Reading a minibinder interface, mutation by mutation

The target is a DUF6471 domain-containing protein from Burkholderiales, and the sequence used here may be just one domain of it.

Target sequence: MNWHEQAKQVLRAELVRRGVSVPELAQRLSLLGLEEAPDSLAVKISRGRFQLSFFLQCMSAIGADSVMIGVPRDDHQGEERENTNAPALKAKGNRPASS

The site combines a face formed by helices, their neighboring loops and an exposed strand. A 68-residue minibinder is modelled against it.

Starting design: QSEFYLNLAPILPGVESINILSATADEITLKIKFKGKEIERTYTKEQLAGGFDEEGLKKFKKDLEAAA

Here is the predicted structure of the unmutated complex.
Amino acid sequence: MNWHEQAKQVLRAELVRRGVSVPELAQRLSLLGLEEAPDSLAVKISRGRFQLSFFLQCMSAIGADSVMIGVPRDDHQGEERENTNAPALKAKGNRPASS
Amino acid sequence: QSEFYLNLAPILPGVESINILSATADEITLKIKFKGKEIERTYTKEQLAGGFDEEGLKKFKKDLEAAA
Repeated sequence: MNWHEQAKQVLRAELVRRGVSVPELAQRLSLLGLEEAPDSLAVKISRGRFQLSFFLQCMSAIGADSVMIGVPRDDHQGEERENTNAPALKAKGNRPASS
Repeated sequence: QSEFYLNLAPILPGVESINILSATADEITLKIKFKGKEIERTYTKEQLAGGFDEEGLKKFKKDLEAAA
């Protein structure tokens, strides 16, 4: 199991989901007392071999403070209304407005 | 909206979730659900300096087992 790669992917995904850039993350970490230059943060995140403390500090700084260990168990529930309106294909191409 | 998943169950059996109650550059306070119990602990940065690898995660697990 490649846990450091998973941790990297999760941290990057949460940054994107919350719209936090690396320079902004550096500012938030500075409010916690952790001074780290944006370039250094970018390298550390990209390598994915950071300390558990660093990961938790970043997640706290962006508001992602509830870590669930494991995978979602309701696998068969995935059908749960997910489906939805995306009939097939057509994809999402750039459909210009056809309202 | 504050929740996210890490697939660490194989190396952290018994840990169900971790809530980050506070974090500073030097200390982090966690509430951990471990084997059906809640453990609240403040860790120094050095106590959590292990990485996401077998040695670092096992060190964290040992601390939880000693606290339970």

The binder's first and second strands form backbone hydrogen bonds with the target's strand and the loop residues flanking it, from D65 to G70. Its third strand, several loops and its helix face the target's helices.

Each candidate below is compared with the baseline, the best design up to that point. All structures and outcomes are computed: a predicted interface score, rather than an experiment, decides each verdict.

1. L30N changes a leucine in the binder's third strand that packs against target L56. The candidate is far inferior by the score. Asparagine hardly reaches L56, and backbone hydrogen bonds from binder N7 to target W3 and from binder L48 to target S53 disappear. A polar amide probably makes a poor substitute in this hydrophobic spot, so L30 stays.

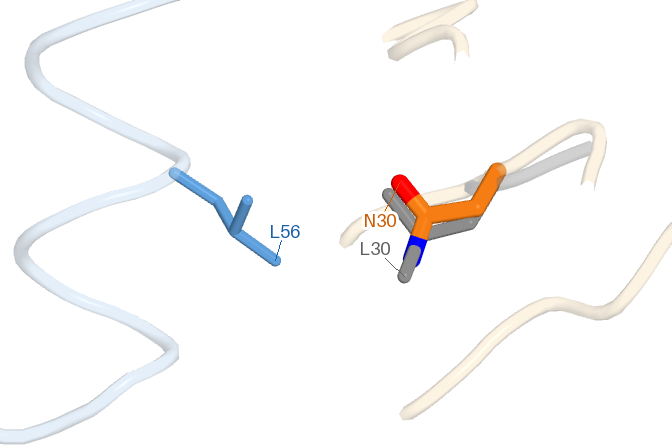
L30N beside target L56, with the old side chain in gray, the new one in orange and target residues in blue. Only one of the repeated predictions is pictured each time, with dashes for its possible hydrogen bonds; some don't hold up in repeat predictions, and the text doesn't count them.

2. I20T alters the binder's second strand, where isoleucine rests against target L56 and D65 and shares a backbone hydrogen bond with D65. This candidate underperforms badly in silico and is dropped. It has no reliable pose from which to read new contacts. Threonine keeps isoleucine's branched shape but is smaller and more polar, which suggests that the position needs hydrophobic bulk next to L56.

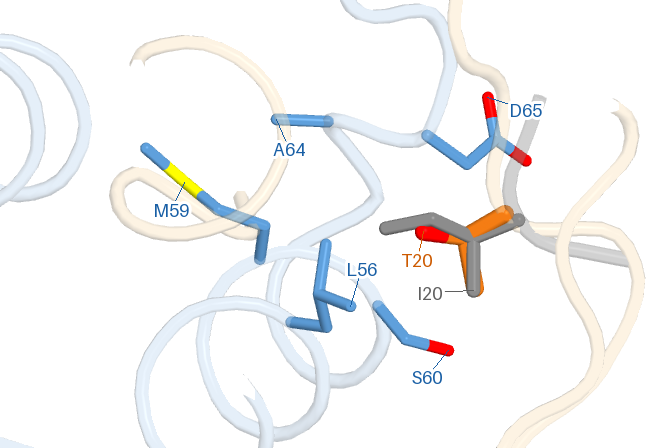
I20T overlaid on the baseline pose, near target L56, M59, S60 and D65.

3. S2N sits in the loop at the binder's N-terminus, where serine makes a backbone hydrogen bond with target S66. The score is essentially unchanged. Asparagine keeps that bond and adds hydrogen bonds to target D65, through both backbone and side chain. Polar contacts at a chain end may be worth little because water can satisfy the same groups. The baseline keeps its serine.

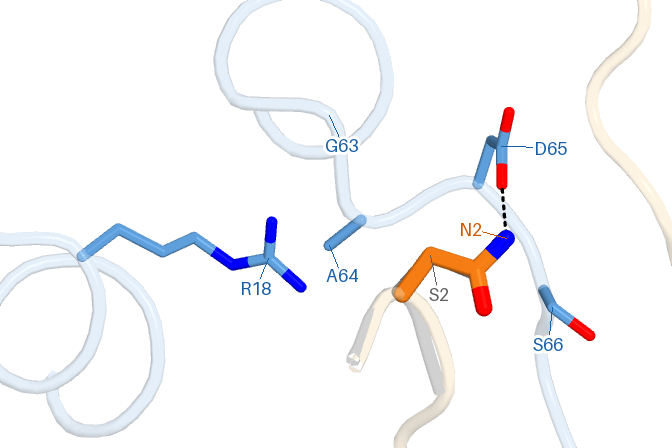
S2N with target R18, D65 and S66.

4. N19D replaces an asparagine in the binder's second strand that only grazes target D65 and S66. The mutation is predicted to diminish binding sharply and is discarded. The candidate cannot be placed on the target with confidence. Since the two side chains are almost the same shape, charge is the likely cause: the new carboxylate would lie near that of D65. A residue with little direct contact can still be sensitive to its surroundings.

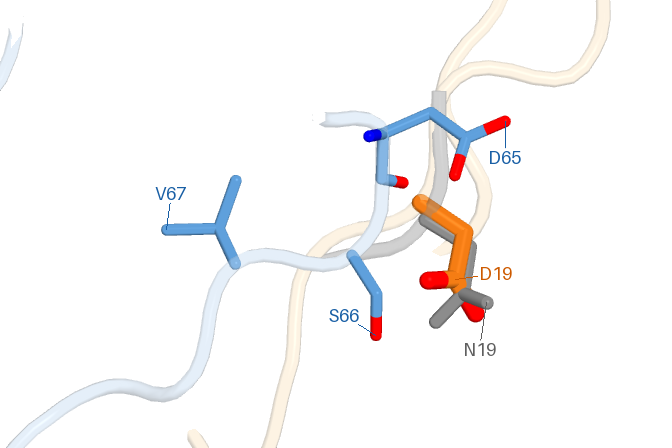
N19D overlaid on the baseline pose, next to target D65, S66 and V67.

5. E3R reverses a charge in the binder's first strand, where glutamate lies against target S66 and M68. In silico, the candidate performs about as well as the baseline. Arginine still packs on M68 but leaves S66, and binder N7 loses its backbone hydrogen bond to target W3. Both side chains have an aliphatic stem that can lie along methionine, so the charge at the tip may matter little. E3 is retained.

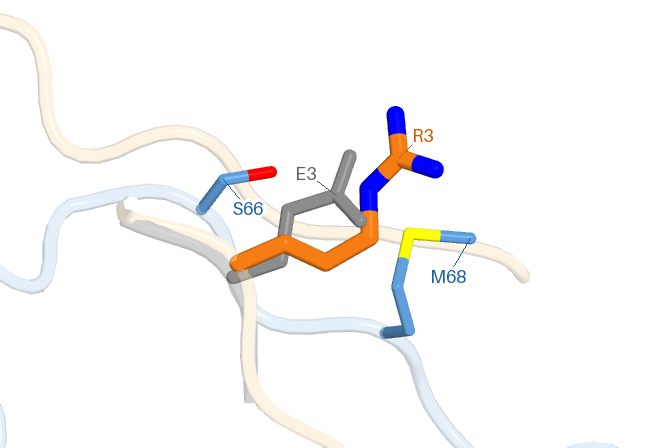
E3R alongside target S66 and M68.

6. Y5F removes the hydroxyl from a tyrosine in the binder's first strand that packs against target M68, V71 and P72. The score shows no real difference. Phenylalanine touches the same residues, which suggests that the ring provides the useful contact and the hydroxyl is dispensable. With nothing gained, the baseline keeps Y5.

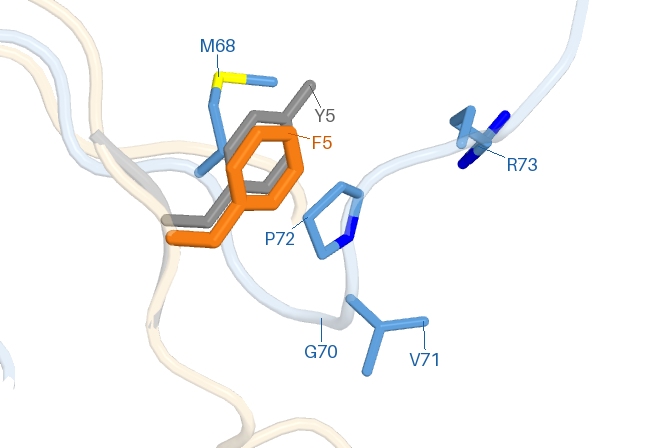
Y5F among target M68, G70, V71 and P72.

7. L30F puts an aromatic ring in place of the third-strand leucine that contacts target L56. By the score, the result is much inferior to the baseline, and L30 remains. No dependable pose emerges. The ring may be too large or too rigid for the space between the binder and L56. Taken with L30N, this suggests that the position needs both hydrophobicity and a leucine-like size.

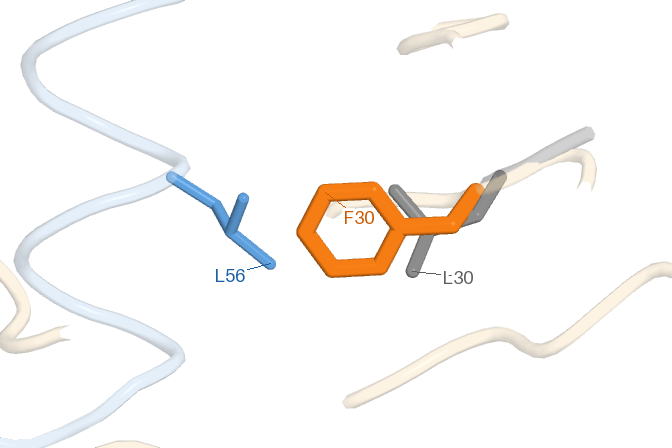
L30F overlaid on the baseline pose, beside target L56.

8. L6M changes a leucine in the binder's first strand that packs against target Q6, V10, F55 and V67, while its backbone pairs with M68 and G70. The candidate outperforms the baseline in silico. Methionine keeps the backbone pairing and the contacts with V10, F55 and V67, and trades target Q6 for A7. Binder N7 loses its backbone hydrogen bond to target W3. The flexible, unbranched side chain plausibly fits better between the target's helices and strand. L6M is carried forward in the new baseline.

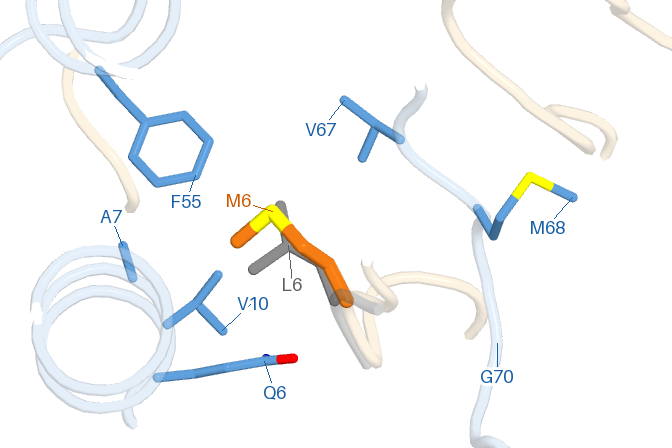
L6M surrounded by target Q6, A7, V10, F55 and V67.

9. F4L shrinks a phenylalanine in the binder's first strand that touches target V10, E14, F55, M59, A64, S66 and V67 and pairs through its backbone with S66 and M68. This mutation is predicted to diminish binding. Leucine preserves the backbone bonds but packs only against E14, M59 and V67, and binder Q1 and S2 lose their backbone hydrogen bonds to the target. New contacts elsewhere, including a hydrogen bond from binder D53 to target H4, do not make up the difference. The pocket seems to need the ring's full volume, and F4 stays.

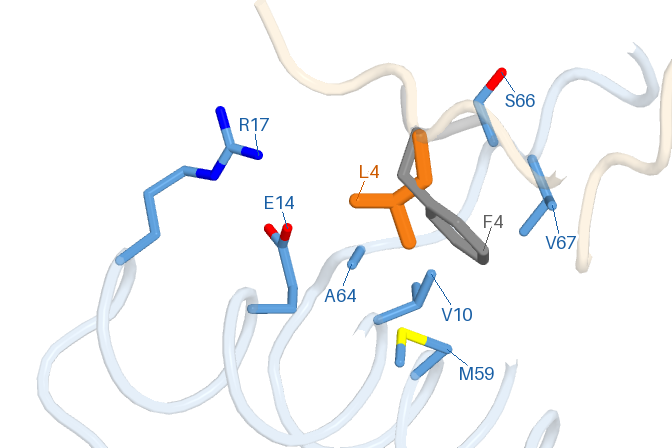
F4L with target V10, E14, M59, A64 and V67.

10. I11V shortens an isoleucine in a binder loop that leans on target W3. The candidate is inferior by the score and is set aside. Valine still touches W3, while binder N7 no longer packs against target V71. The contacts explain little here, though the missing carbon may leave the tryptophan less snugly covered.

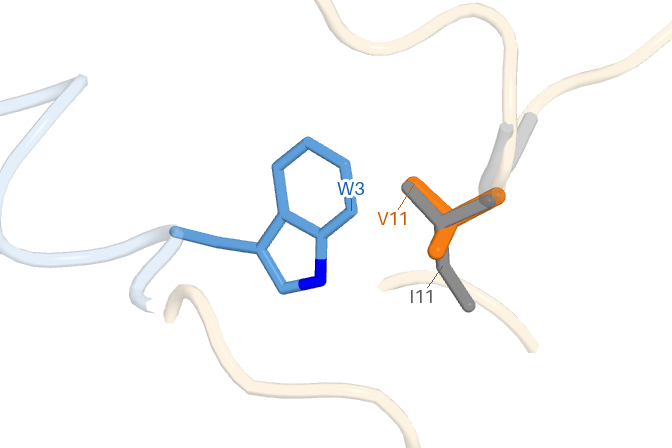
I11V against target W3.

11. L48K introduces a charge into a binder loop, where leucine packs against target S53 and makes backbone hydrogen bonds with L52 and S53. A steep drop in binding is predicted. Lysine still touches S53, but the backbone bonds are gone. Distant contacts go too: binder Y5 with target P72, binder N7 with target V71, and binder A25 with target Q57. Leucine probably holds this loop in a shape that lets its backbone meet the target, so a side-chain change can cost backbone bonds. The mutation is not kept.

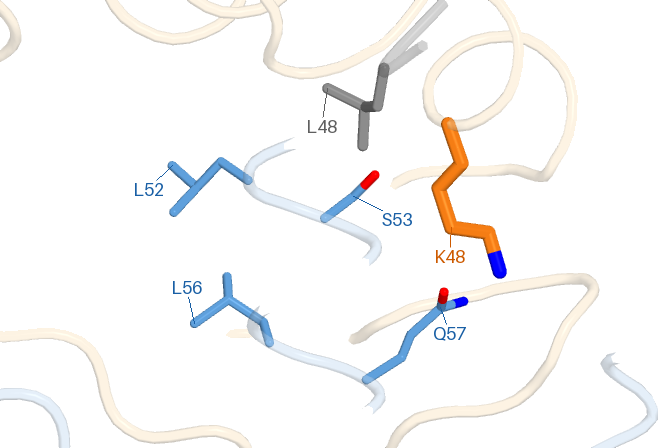
L48K near target L52, S53, L56 and Q57.

12. L48I swaps the same loop leucine, with its packing on target S53 and backbone bonds to L52 and S53, for an isomer. The candidate underperforms in silico, though less severely than L48K. Isoleucine likewise keeps the packing and loses the backbone bonds. Elsewhere, binder M6 shifts from target A7 to Q6, and binder E16 loses its pairing with target I69. Hydrophobicity alone appears insufficient, perhaps because branching next to the backbone disturbs the loop. L48 stays.

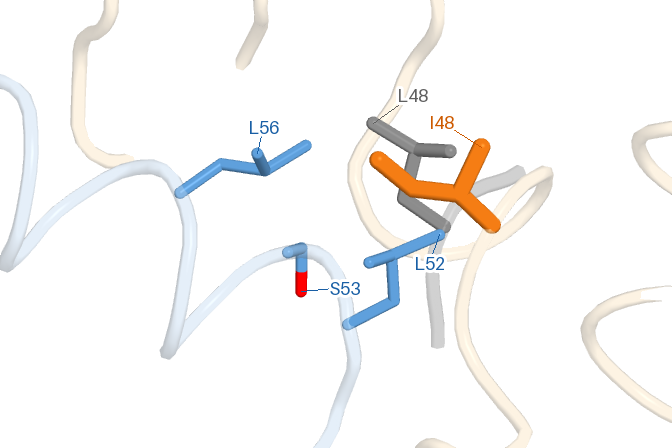
L48I near target L52, S53 and L56.

13. I20K places lysine at the second-strand position whose isoleucine now packs against target L56, S60 and D65 and shares a backbone bond with D65. It is far inferior by the score and is rejected. The predicted pose is too uncertain to interpret. Although lysine might in principle pair with D65, this result and I20T both point to a need for nonpolar packing against L56.

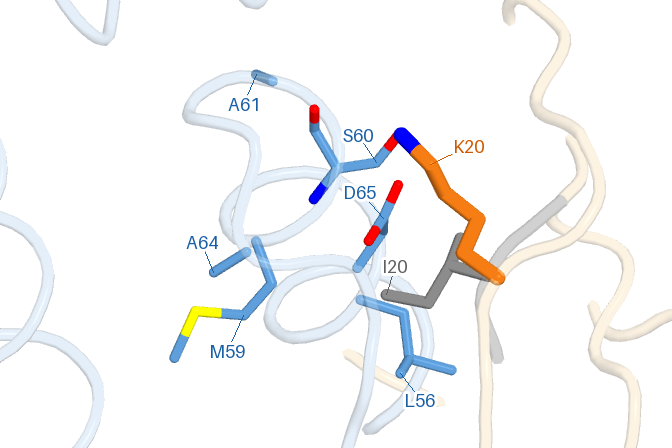
I20K overlaid on the baseline pose, near target L56, M59, S60 and D65.

14. L57Q changes a leucine in the binder's helix that packs against target W3. The mutation is predicted to diminish binding greatly. Glutamine makes no consistent contact with the target. Binder L12 moves onto W3, among other new contacts, but binder Y5 leaves target V71, binder M6 leaves target V10, and binder E16 loses its backbone bond with target I69. The spread of changes suggests that nonpolar packing around W3 helps seat the whole binder. The baseline keeps L57.

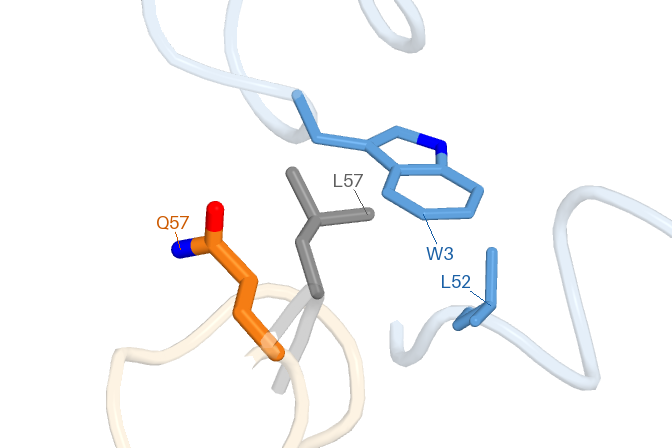
L57Q with target W3 and L52.

15. F4H puts a smaller, polar ring in place of the first-strand phenylalanine that fills the pocket around target V10, E14, F55, M59 and V67. In silico, it underperforms by a wide margin. Histidine forms a hydrogen bond to E14 but gives up the hydrophobic packing and the backbone bond with S66, and binder Q1 and S2 again lose their backbone bonds to the target. Binder L12 and I18 gain contact with target I69. The new hydrogen bond apparently cannot pay for the lost packing, and F4 is retained.

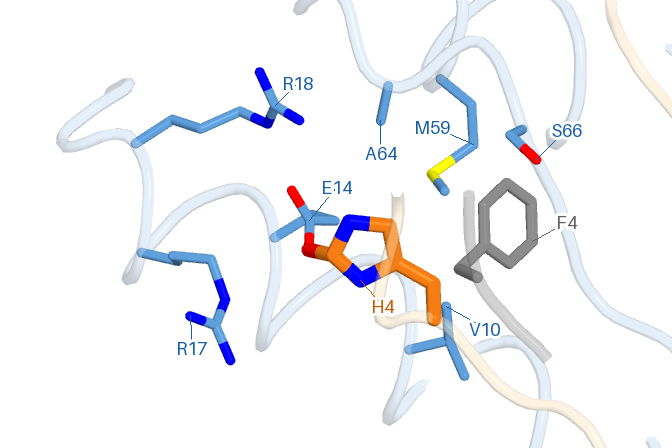
F4H with target V10, E14, M59, A64 and S66.

16. E16K reverses a charge in the binder's second strand, where glutamate meets the target only through a backbone hydrogen bond with I69. The candidate is superior by the score, and the mutation is kept. Lysine makes the same backbone bond and no new contact, so the contacts do not explain the gain. Longer-range electrostatics or an effect on the binder's own fold could contribute.

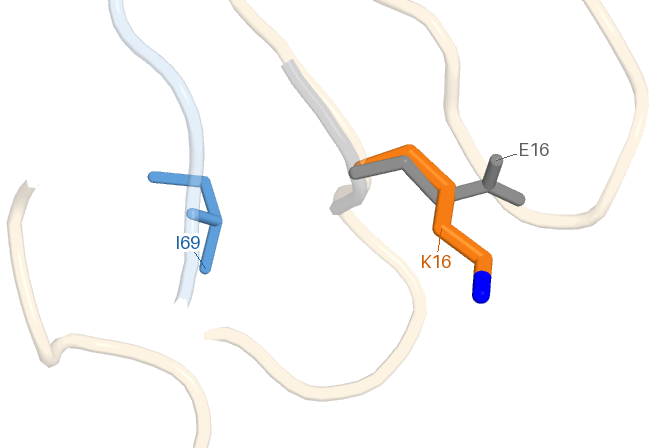
E16K next to target I69.

The best design overall carries L6M/E16K. It is far superior to the starting design by the score, and its interface is predicted with confidence.

Final design: QSEFYMNLAPILPGVKSINILSATADEITLKIKFKGKEIERTYTKEQLAGGFDEEGLKKFKKDLEAAA

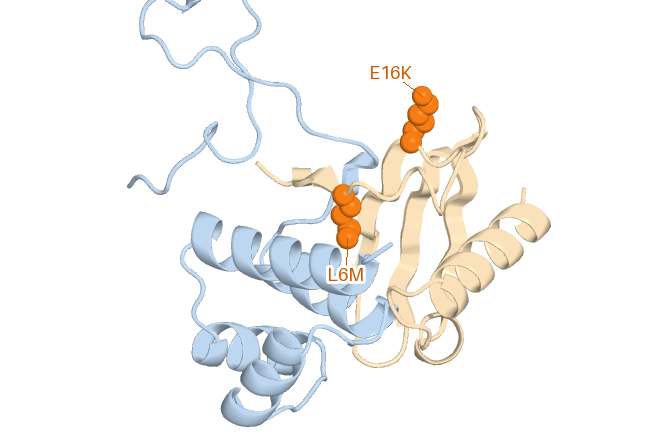
The final complex, with the target in pale blue, the binder in pale orange and the L6M/E16K side chains as orange spheres.

For this target, the predictions favor a binder that pairs its backbone along target D65 to G70 and sets well-fitted hydrophobic side chains against the helices. Binder position 4 favors a large nonpolar ring in the pocket around target V10, F55 and M59, and position 6 favors methionine over leucine. Target L56 is best met by binder I20 and L30, and target W3 by binder I11 and L57. Leucine at binder position 48 appears to support the backbone bonds to target L52 and S53. Binder F52 also packs broadly against the target, including W3 and F55, but is untested.

Among the other binder positions, 16 favors lysine over glutamate, while 2, 3 and 5 tolerate the substitutions tried. The predictions argue against polar or charged side chains at binder positions 4, 20, 30, 48 and 57, and against a negative charge at 19, near target D65. They also disfavor smaller side chains at 4 and 11, an aromatic ring at 30 and isoleucine at 48.